Changing an antibody's contacts with a peptidylprolyl isomerase

The site on this peptidylprolyl isomerase posed a mixed chemical problem. Aromatic and aliphatic side chains lay close to charged groups and to loop backbone able to form hydrogen bonds. A binder had to cover the greasy surface without leaving polar atoms buried and unpaired.

The target sequence was: MIEGTGASPTVSDTVEVHYHGTLTDGTVFDSSVDRGATIKFGLGQVIKGWQEGLAMMKEGGKATLVIPSELAYGDNGSGGAVPPGATLKFEVELFKVNP

The starting antibody Fv was: VH: QVQLPESGPRLVKPSETLSLTCSVSGESINKPTHAWTWIRQHPGKGLEWIGNILHNGETNYSPSLKTRLTISIDTSKNQFYLRLNSATAADTAVYYCARAWIFMILRPPYIGGMDVWGQGTTVTVSS VL: DIVMTQSPLSLPVTPGEPASISCRSSQSVTDSDGNNYLDWYLQKPGQSPQLLIYLASNRFSGVPDRFSGSGSGTYFTLKISRVEAEDVGVYYCMQSIHNIGTFGQGTKVEIK

Co-folded model of the target and the binder:
Amino acid sequence: MIEGTGASPTVSDTVEVHYHGTLTDGTVFDSSVDRGATIKFGLGQVIKGWQEGLAMMKEGGKATLVIPSELAYGDNGSGGAVPPGATLKFEVELFKVNP
Amino acid sequence: QVQLPESGPRLVKPSETLSLTCSVSGESINKPTHAWTWIRQHPGKGLEWIGNILHNGETNYSPSLKTRLTISIDTSKNQFYLRLNSATAADTAVYYCARAWIFMILRPPYIGGMDVWGQGTTVTVSS
Amino acid sequence: DIVMTQSPLSLPVTPGEPASISCRSSQSVTDSDGNNYLDWYLQKPGQSPQLLIYLASNRFSGVPDRFSGSGSGTYFTLKISRVEAEDVGVYYCMQSIHNIGTFGQGTKVEIK
Repeated sequence: MIEGTGASPTVSDTVEVHYHGTLTDGTVFDSSVDRGATIKFGLGQVIKGWQEGLAMMKEGGKATLVIPSELAYGDNGSGGAVPPGATLKFEVELFKVNP
Repeated sequence: QVQLPESGPRLVKPSETLSLTCSVSGESINKPTHAWTWIRQHPGKGLEWIGNILHNGETNYSPSLKTRLTISIDTSKNQFYLRLNSATAADTAVYYCARAWIFMILRPPYIGGMDVWGQGTTVTVSS
Repeated sequence: DIVMTQSPLSLPVTPGEPASISCRSSQSVTDSDGNNYLDWYLQKPGQSPQLLIYLASNRFSGVPDRFSGSGSGTYFTLKISRVEAEDVGVYYCMQSIHNIGTFGQGTKVEIK
């Protein structure tokens, strides 16, 4: 974990991140690192656990987010990639708030 | 290093089934990170999205082709397939396979960003 | 059922000048949370298409920063700040909201 020194985002902000998402068994289900470039999106546009987790980060920081299913895809899961009730683990690096 | 060569017959007779294989090398298709996509391009025309398949066998089909279209996957062979029944001359095209990403941090997930494409294979439907 | 209409269909350019391509959808391709399900691709002469932009404004790895995407709802723009000779080819937008893809008809960019 690396605490950043810049601003913390709110749900109304845009963020630029790298992330690497795995299931508890280590299966990768979503990764900007694997795509080879950072991604920008509105923090209000992503799953709830990210909105809460990134709001506690600062620009320049790096964290591991462990997101319970109720803050992600819940009992239903999604797209065959995230099973029902799954806990999600993300390695997240926050580069910029409102880039 | 990831490659998606297309293969199959170059000539298909009208009313027969157009069948193509995309052979994925350089990574396993048995992963939840991607969707495996078919696209075609008619002579002198633009790109037309056909459909995709996920590693678990879920499919999404273009509404205009849905009644004739089957996309399937064999994860043990690292291949996915296109079958288009009742071929006509209008199906003459270059056919591509492509890898799309699934963005699960979004709700609902986004399937897009086709970053690896095959070289394309020309299929002619003719008597 | 979503129709994507590109403008212009043909765009002759002089190297060093800016270029702009628009893409209009018959229905919104922005979801209720504001995500823009729109990609841009370039097909250079004799080649397979290549990804430029995803989610309306995110540059794919290795794409030069002279390419930028913007827009929301039903109207999107790809801009090239300074066109280079290697940028010639046909540009396509593609929407994928509701997991069904639709390409625009293409914009041919060529050196004048």

Residues are numbered sequentially along each chain, not by an antibody convention. All structures were predictions, and effects on binding were computed from their interfaces rather than measured.

At the start, the third heavy-chain hypervariable loop, CDR-H3, reached the target's Tyr19, Phe41, Trp50 and Phe90, while the light chain lay near the target's Ile39 and Gln45. Each mutant was made from, and compared with, the best design so far, called the template.

1. Heavy-chain phenylalanine 103 to lysine and arginine 107 to leucine, with light-chain aspartate 33 to serine, had a strongly negative predicted effect. Phe103 had rested against the target's Arg35 and Ile39; lysine gave up both for a hydrogen bond to the target's Ser31 backbone. Leu107 and light-chain Ser33 drew closer to the target's Gln45, but light-chain Asn35 lost its hydrogen bond there. Trading nonpolar contact for a positive charge near an arginine may have been costly, though no change was tested alone.

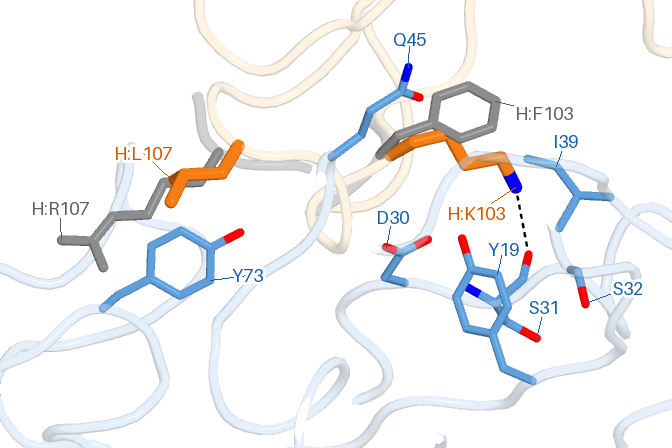
Heavy-chain arginine 107 to leucine and phenylalanine 103 to lysine near the target's Ser31, Ile39 and Gln45, with old side chains gray, new ones orange and target residues blue. The close-ups each come from a single predicted structure, whose polar contacts are dashed; some don't hold up in repeat predictions, and the text doesn't count them.

2. Heavy-chain methionine 104 to glutamine and isoleucine 105 to leucine, with light-chain tyrosine 54 to phenylalanine, gave higher predicted affinity. Gln104 kept methionine's backbone hydrogen bonds to the target's Asp30 and Tyr73, made less nonpolar contact, and added a hydrogen bond to Ser78. Leu105 retained the target's aromatic cluster and also reached the side chains of Val46 and Ile47, suggesting a fuller fit. Light-chain Phe54 met the target's Ile39 as tyrosine had. The credit could not be divided, and all three changes entered the template.

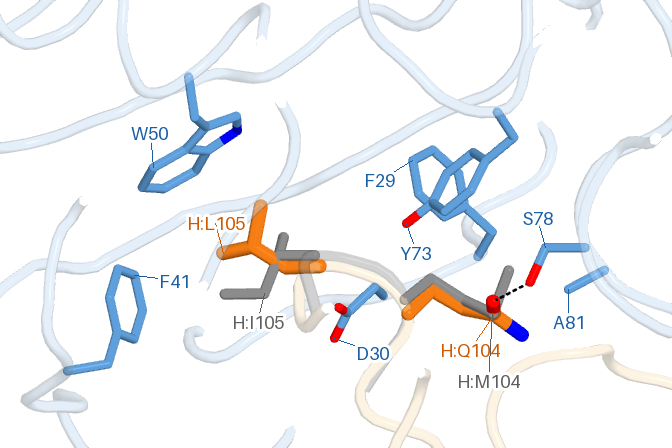
Heavy-chain isoleucine 105 to leucine and methionine 104 to glutamine among the target's Asp30, Phe41, Trp50, Tyr73 and Ser78.

3. Heavy-chain lysine 31 to arginine left predicted affinity essentially unchanged. Neither side chain in this CDR-H1 position made lasting contact with the target, and the charge was conserved. The template kept lysine.

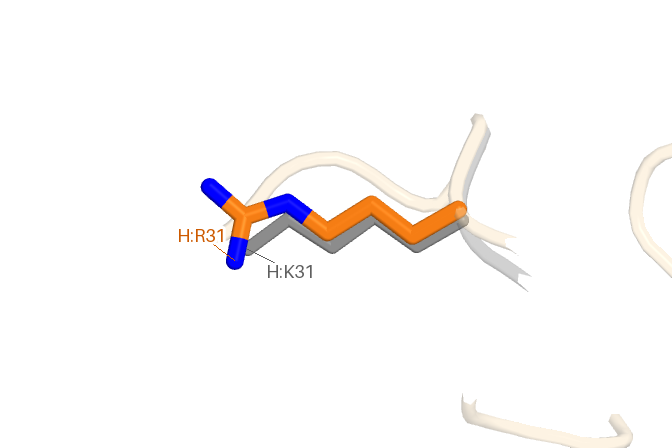
Heavy-chain lysine 31 to arginine, with no target residue near enough to draw.

4. Heavy-chain isoleucine 102 to aspartate and leucine 105 to valine, with light-chain glycine 34 to aspartate, were computed to be unfavorable. The shorter Val105 held its backbone hydrogen bonds but lost side-chain contact with the target's Ile47 and Phe90, probably underfilling the pocket. Asp102, like isoleucine, only grazed the target, but brought a negative charge near its Asp30. Light-chain Asp34 preserved the backbone bond to the target's Gln45. The template stood.

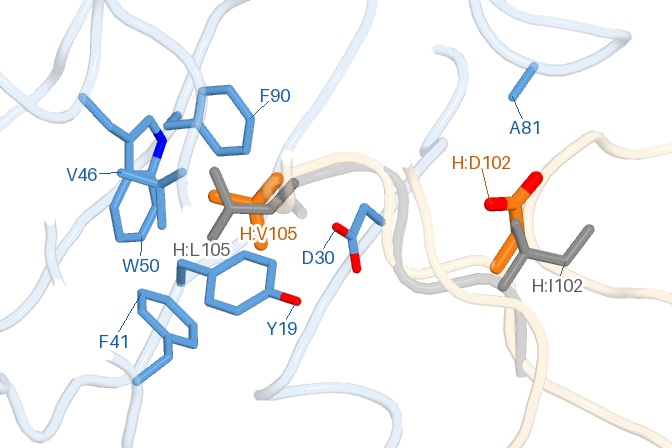
Heavy-chain leucine 105 to valine and isoleucine 102 to aspartate near the target's Tyr19, Asp30, Trp50 and Phe90.

5. For heavy-chain histidine 34 to leucine, alanine 100 to glycine and phenylalanine 103 to isoleucine, the predicted effect was positive. Positions 34 and 100 had no regular target contact before or after, and Ile103 kept the target's Arg35 while losing Ile39. Nearby, heavy-chain Leu105 gained a backbone hydrogen bond to the target's Tyr73, and Leu106 settled against its Phe41. The loop may have been seated better, although the changed residues' own contacts did not explain the gain. This mutant became the template.

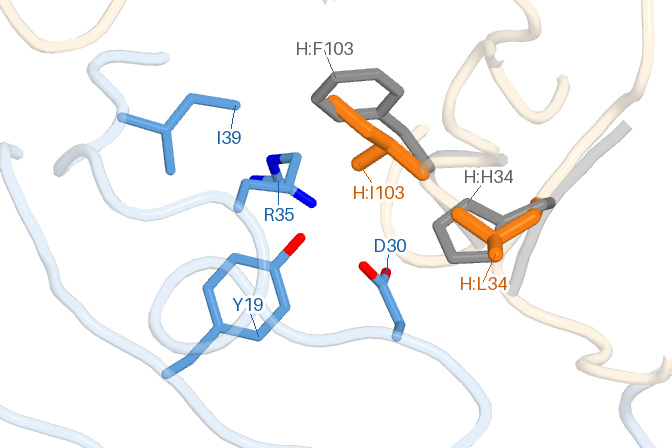
Heavy-chain phenylalanine 103 to isoleucine and histidine 34 to leucine, with the target's Asp30, Arg35 and Ile39.

6. Heavy-chain isoleucine 103 to histidine lowered predicted affinity. Both residues lay against the target's Arg35, so no lost contact accounted for the result. An arginine has a nonpolar stem, which isoleucine may have suited better than a polar ring that gained no hydrogen bond. Isoleucine stayed.

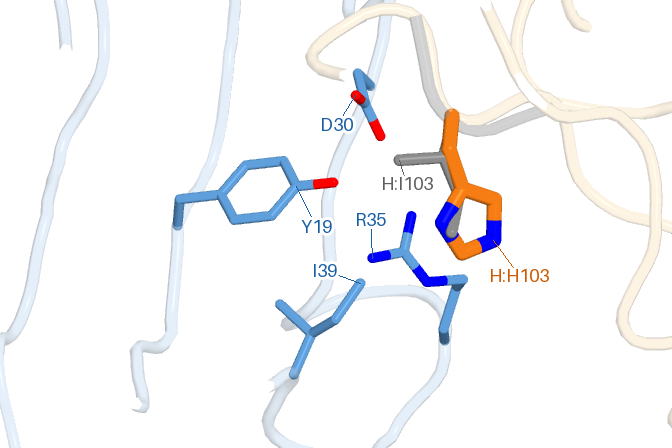
Heavy-chain isoleucine 103 to histidine beside the target's Arg35 and Ile39.

7. Heavy-chain threonine 33 to asparagine, glutamine 104 to tryptophan and leucine 105 to asparagine had a negative predicted effect. Asn33 lost the target's Val28. Trp104 covered more surface and exchanged the hydrogen bond to the target's Ser78 for one to the Phe29 backbone. Asn105 kept its backbone bonds but lost side-chain contact with the target's Tyr19, Phe41, Ile47 and Phe90. A polar amide in that greasy pocket was a likely cost, and the mutant was set aside.

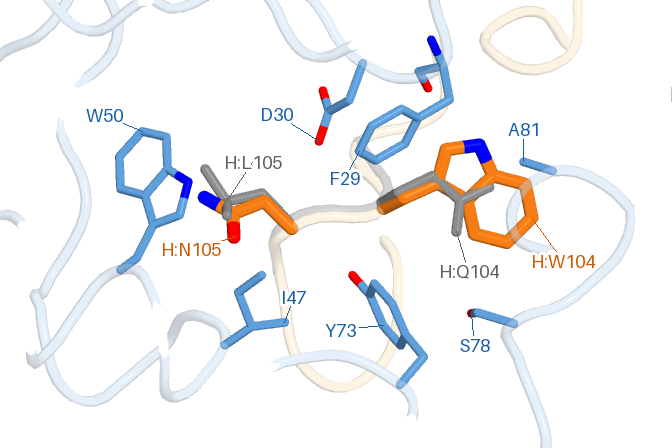
Heavy-chain leucine 105 to asparagine and glutamine 104 to tryptophan near the target's Phe29, Ile47, Trp50 and Ser78.

8. With heavy-chain leucine 54 to aspartate, plus light-chain aspartate 33 to alanine and leucine 55 to aspartate, predicted affinity was much lower. Heavy-chain position 54 stayed clear of the target, light-chain position 33 remained marginal, and light-chain position 55 lost a faint contact with the target's Ile39. Light-chain Asn35 also lost its bond to the target's Gln45. These small differences hardly explained so large a drop; replacing leucines with charges may have disturbed the antibody's own loops. Nothing was retained.

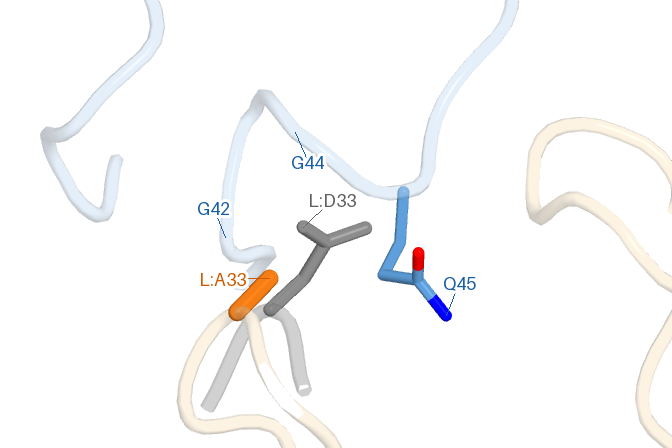
Light-chain aspartate 33 to alanine near the target's Gly44 and Gln45, with the old binder overlaid on the new pose.

9. Heavy-chain arginine 107 to phenylalanine, with light-chain aspartate 33 to arginine and phenylalanine 54 to tyrosine, was computed to be unfavorable. In this template, Arg107 hydrogen-bonded to the target's backbone from Gly44 to Val46 and lay against Val46 and Ile47. Phenylalanine, whose side chain cannot donate such bonds, left that loop for the target's Tyr73. Light-chain Arg33 met the target's Gln45 and Tyr54 bonded to its Thr38 backbone, apparently without compensating. The template was kept.

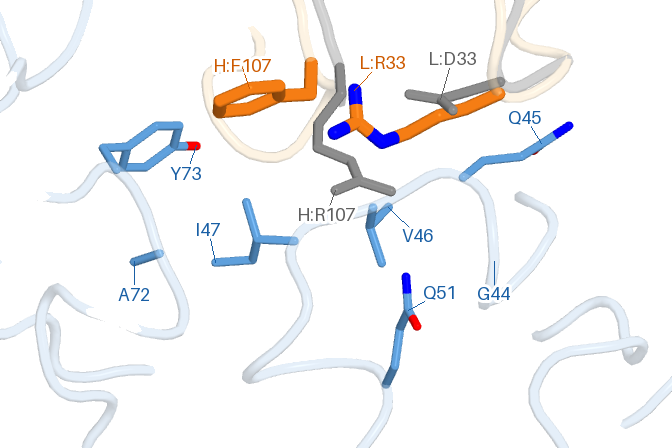
Heavy-chain arginine 107 to phenylalanine and light-chain aspartate 33 to arginine near the target's Gly44, Gln45, Val46 and Tyr73.

10. Heavy-chain lysine 31 to arginine, now on the later template, was computed to be neutral. Lysine had made no persistent contact, whereas arginine formed a salt bridge with the target's Asp34. Exposed ion pairs compete with water, which may be why this one added nothing appreciable. Lysine remained.

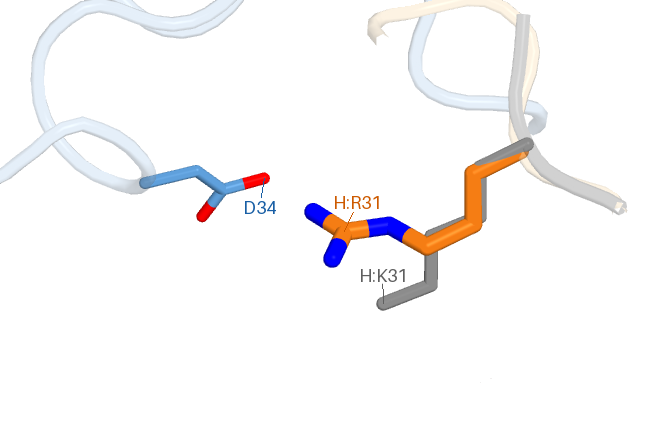
Heavy-chain lysine 31 to arginine beside the target's Asp34.

11. Light-chain isoleucine 97 to valine had no appreciable predicted effect. This CDR-L3 position did not engage the target with either residue, so removing a carbon altered little at the interface. The change was not adopted.

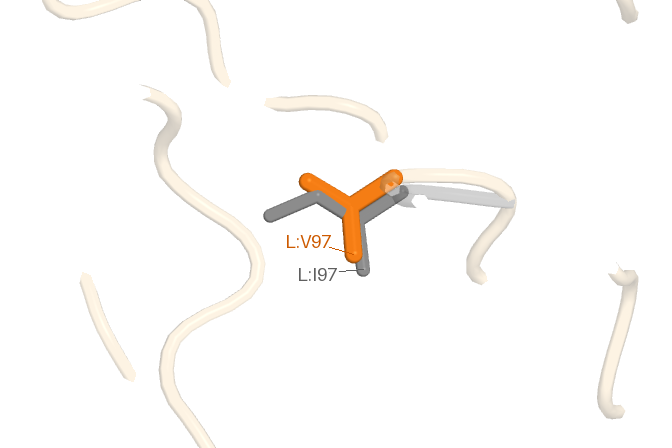
Light-chain isoleucine 97 to valine, with no target residue within drawing range.

12. Heavy-chain proline 109 to isoleucine, with light-chain asparagine 35 to phenylalanine and asparagine 58 to arginine, gave far lower predicted affinity. Asn35 and Asn58 had hydrogen-bonded to the target's backbone at Gln45 and Lys40, respectively. Both bonds disappeared: Phe35 met the target's Phe41 instead, and Arg58 only skimmed the surface. Ile109 was peripheral, as proline had been, but heavy-chain Leu105 lost its backbone bonds to the target's Ile47 and Tyr73. The disturbance thus seemed to reach the pocket, and the template stood.

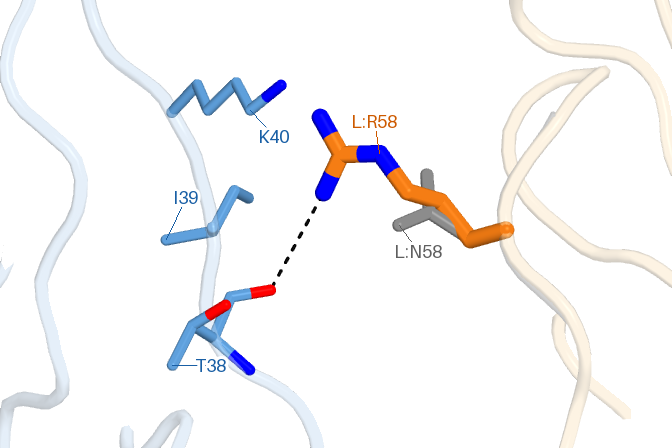
Light-chain asparagine 58 to arginine near the target's Thr38, Ile39 and Lys40, with the old binder superimposed on the new pose.

13. Heavy-chain arginine 107 to lysine and proline 109 to lysine, with light-chain glycine 34 to lysine, left predicted affinity about level. Lys107 kept the backbone bond to the target's Gln45 and contact with Ile47, but lost arginine's side-chain hydrogen bonds. Lys109 stayed peripheral. Light-chain Lys34 traded its bond to the target's Gln45 for one to the Ser12 backbone, and Asn35 lost its Gln45 bond too. Either the lost bonds were dispensable or new contacts offset them. None of the changes was carried forward.

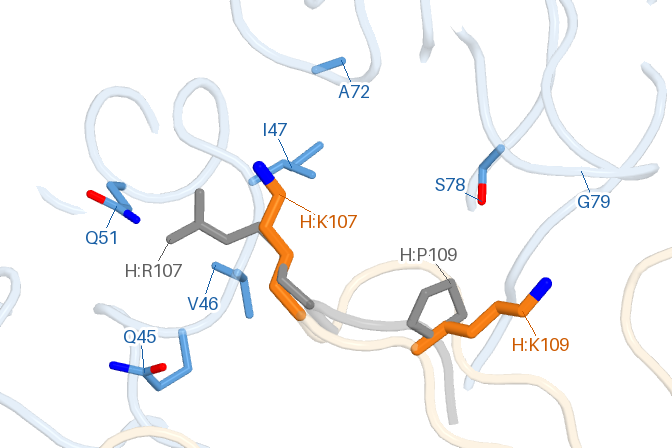
Heavy-chain arginine 107 to lysine and proline 109 to lysine near the target's Gln45, Val46, Ile47 and Gly79.

14. Heavy-chain threonine 33 to isoleucine made little difference to predicted affinity. Both branched side chains lay against the target's Val28 and Phe29, and isoleucine also reached Asp34. Nonpolar contact with a charged residue probably offered little, and threonine was kept.

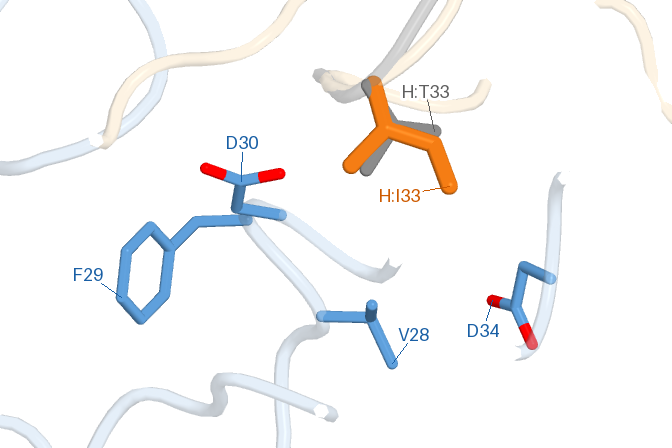
Heavy-chain threonine 33 to isoleucine beside the target's Val28, Phe29 and Asp34.

15. Heavy-chain glycine 113 to leucine was computed to be favorable. Glycine had made no consistent target contact, and leucine only brushed the target's Arg35. That contact alone seemed too slight to explain the gain; leucine may have supported CDR-H3 or restricted its flexibility. The change joined the template.

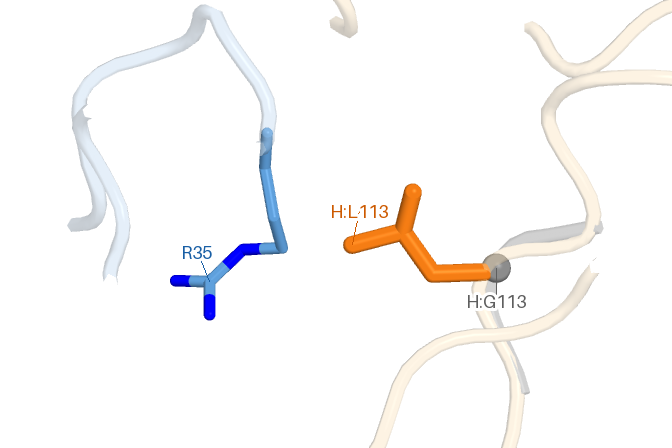
Heavy-chain glycine 113 to leucine near the target's Arg35.

The best design overall combined the changes from mutants 2, 5 and 15. Its modelled interface was confident, and its predicted affinity was far higher than at the start.

The final sequence was: VH: QVQLPESGPRLVKPSETLSLTCSVSGESINKPTLAWTWIRQHPGKGLEWIGNILHNGETNYSPSLKTRLTISIDTSKNQFYLRLNSATAADTAVYYCARGWIIQLLRPPYIGLMDVWGQGTTVTVSS VL: DIVMTQSPLSLPVTPGEPASISCRSSQSVTDSDGNNYLDWYLQKPGQSPQLLIFLASNRFSGVPDRFSGSGSGTYFTLKISRVEAEDVGVYYCMQSIHNIGTFGQGTKVEIK

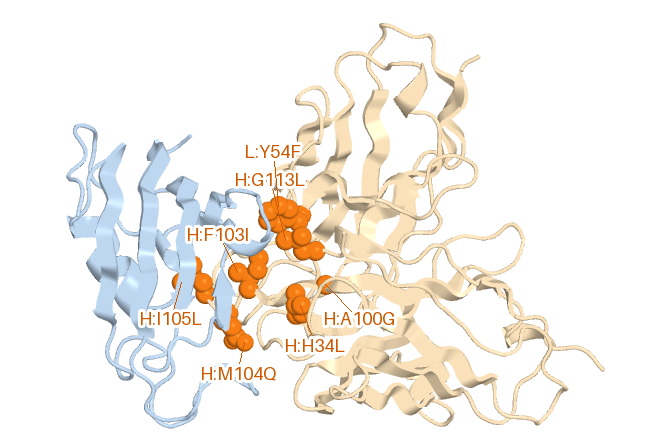
The final complex, with the target pale blue, the binder pale orange and side chains that differ from the start as orange spheres.

The predictions favored an interface centered on CDR-H3. Heavy-chain Leu105 filled the pocket formed by the target's Tyr19, Phe41, Val46, Ile47, Trp50 and Phe90, while its backbone bonded to Asp30 and Ile47. Around it, the favored heavy-chain residues were a nonpolar side chain at 103 against the target's Arg35, glutamine at 104 reaching its Ser78, and a long basic side chain at 107 along its Gln45 loop. Light-chain Asn35 and Asn58 supplied compact amides for the target's backbone. Leucine at heavy-chain 113 helped in the models despite little direct contact.

The predictions argued against shorter or polar residues at heavy-chain 105, histidine or lysine at 103, phenylalanine at 107, bulky replacements for both light-chain asparagines, and aspartates in place of heavy-chain Leu54 and light-chain Leu55. Of these, only histidine 103 was tested alone, so the rest remained inferences from combined changes. Extra contacts at the rim, even a salt bridge, brought no clear predicted gain.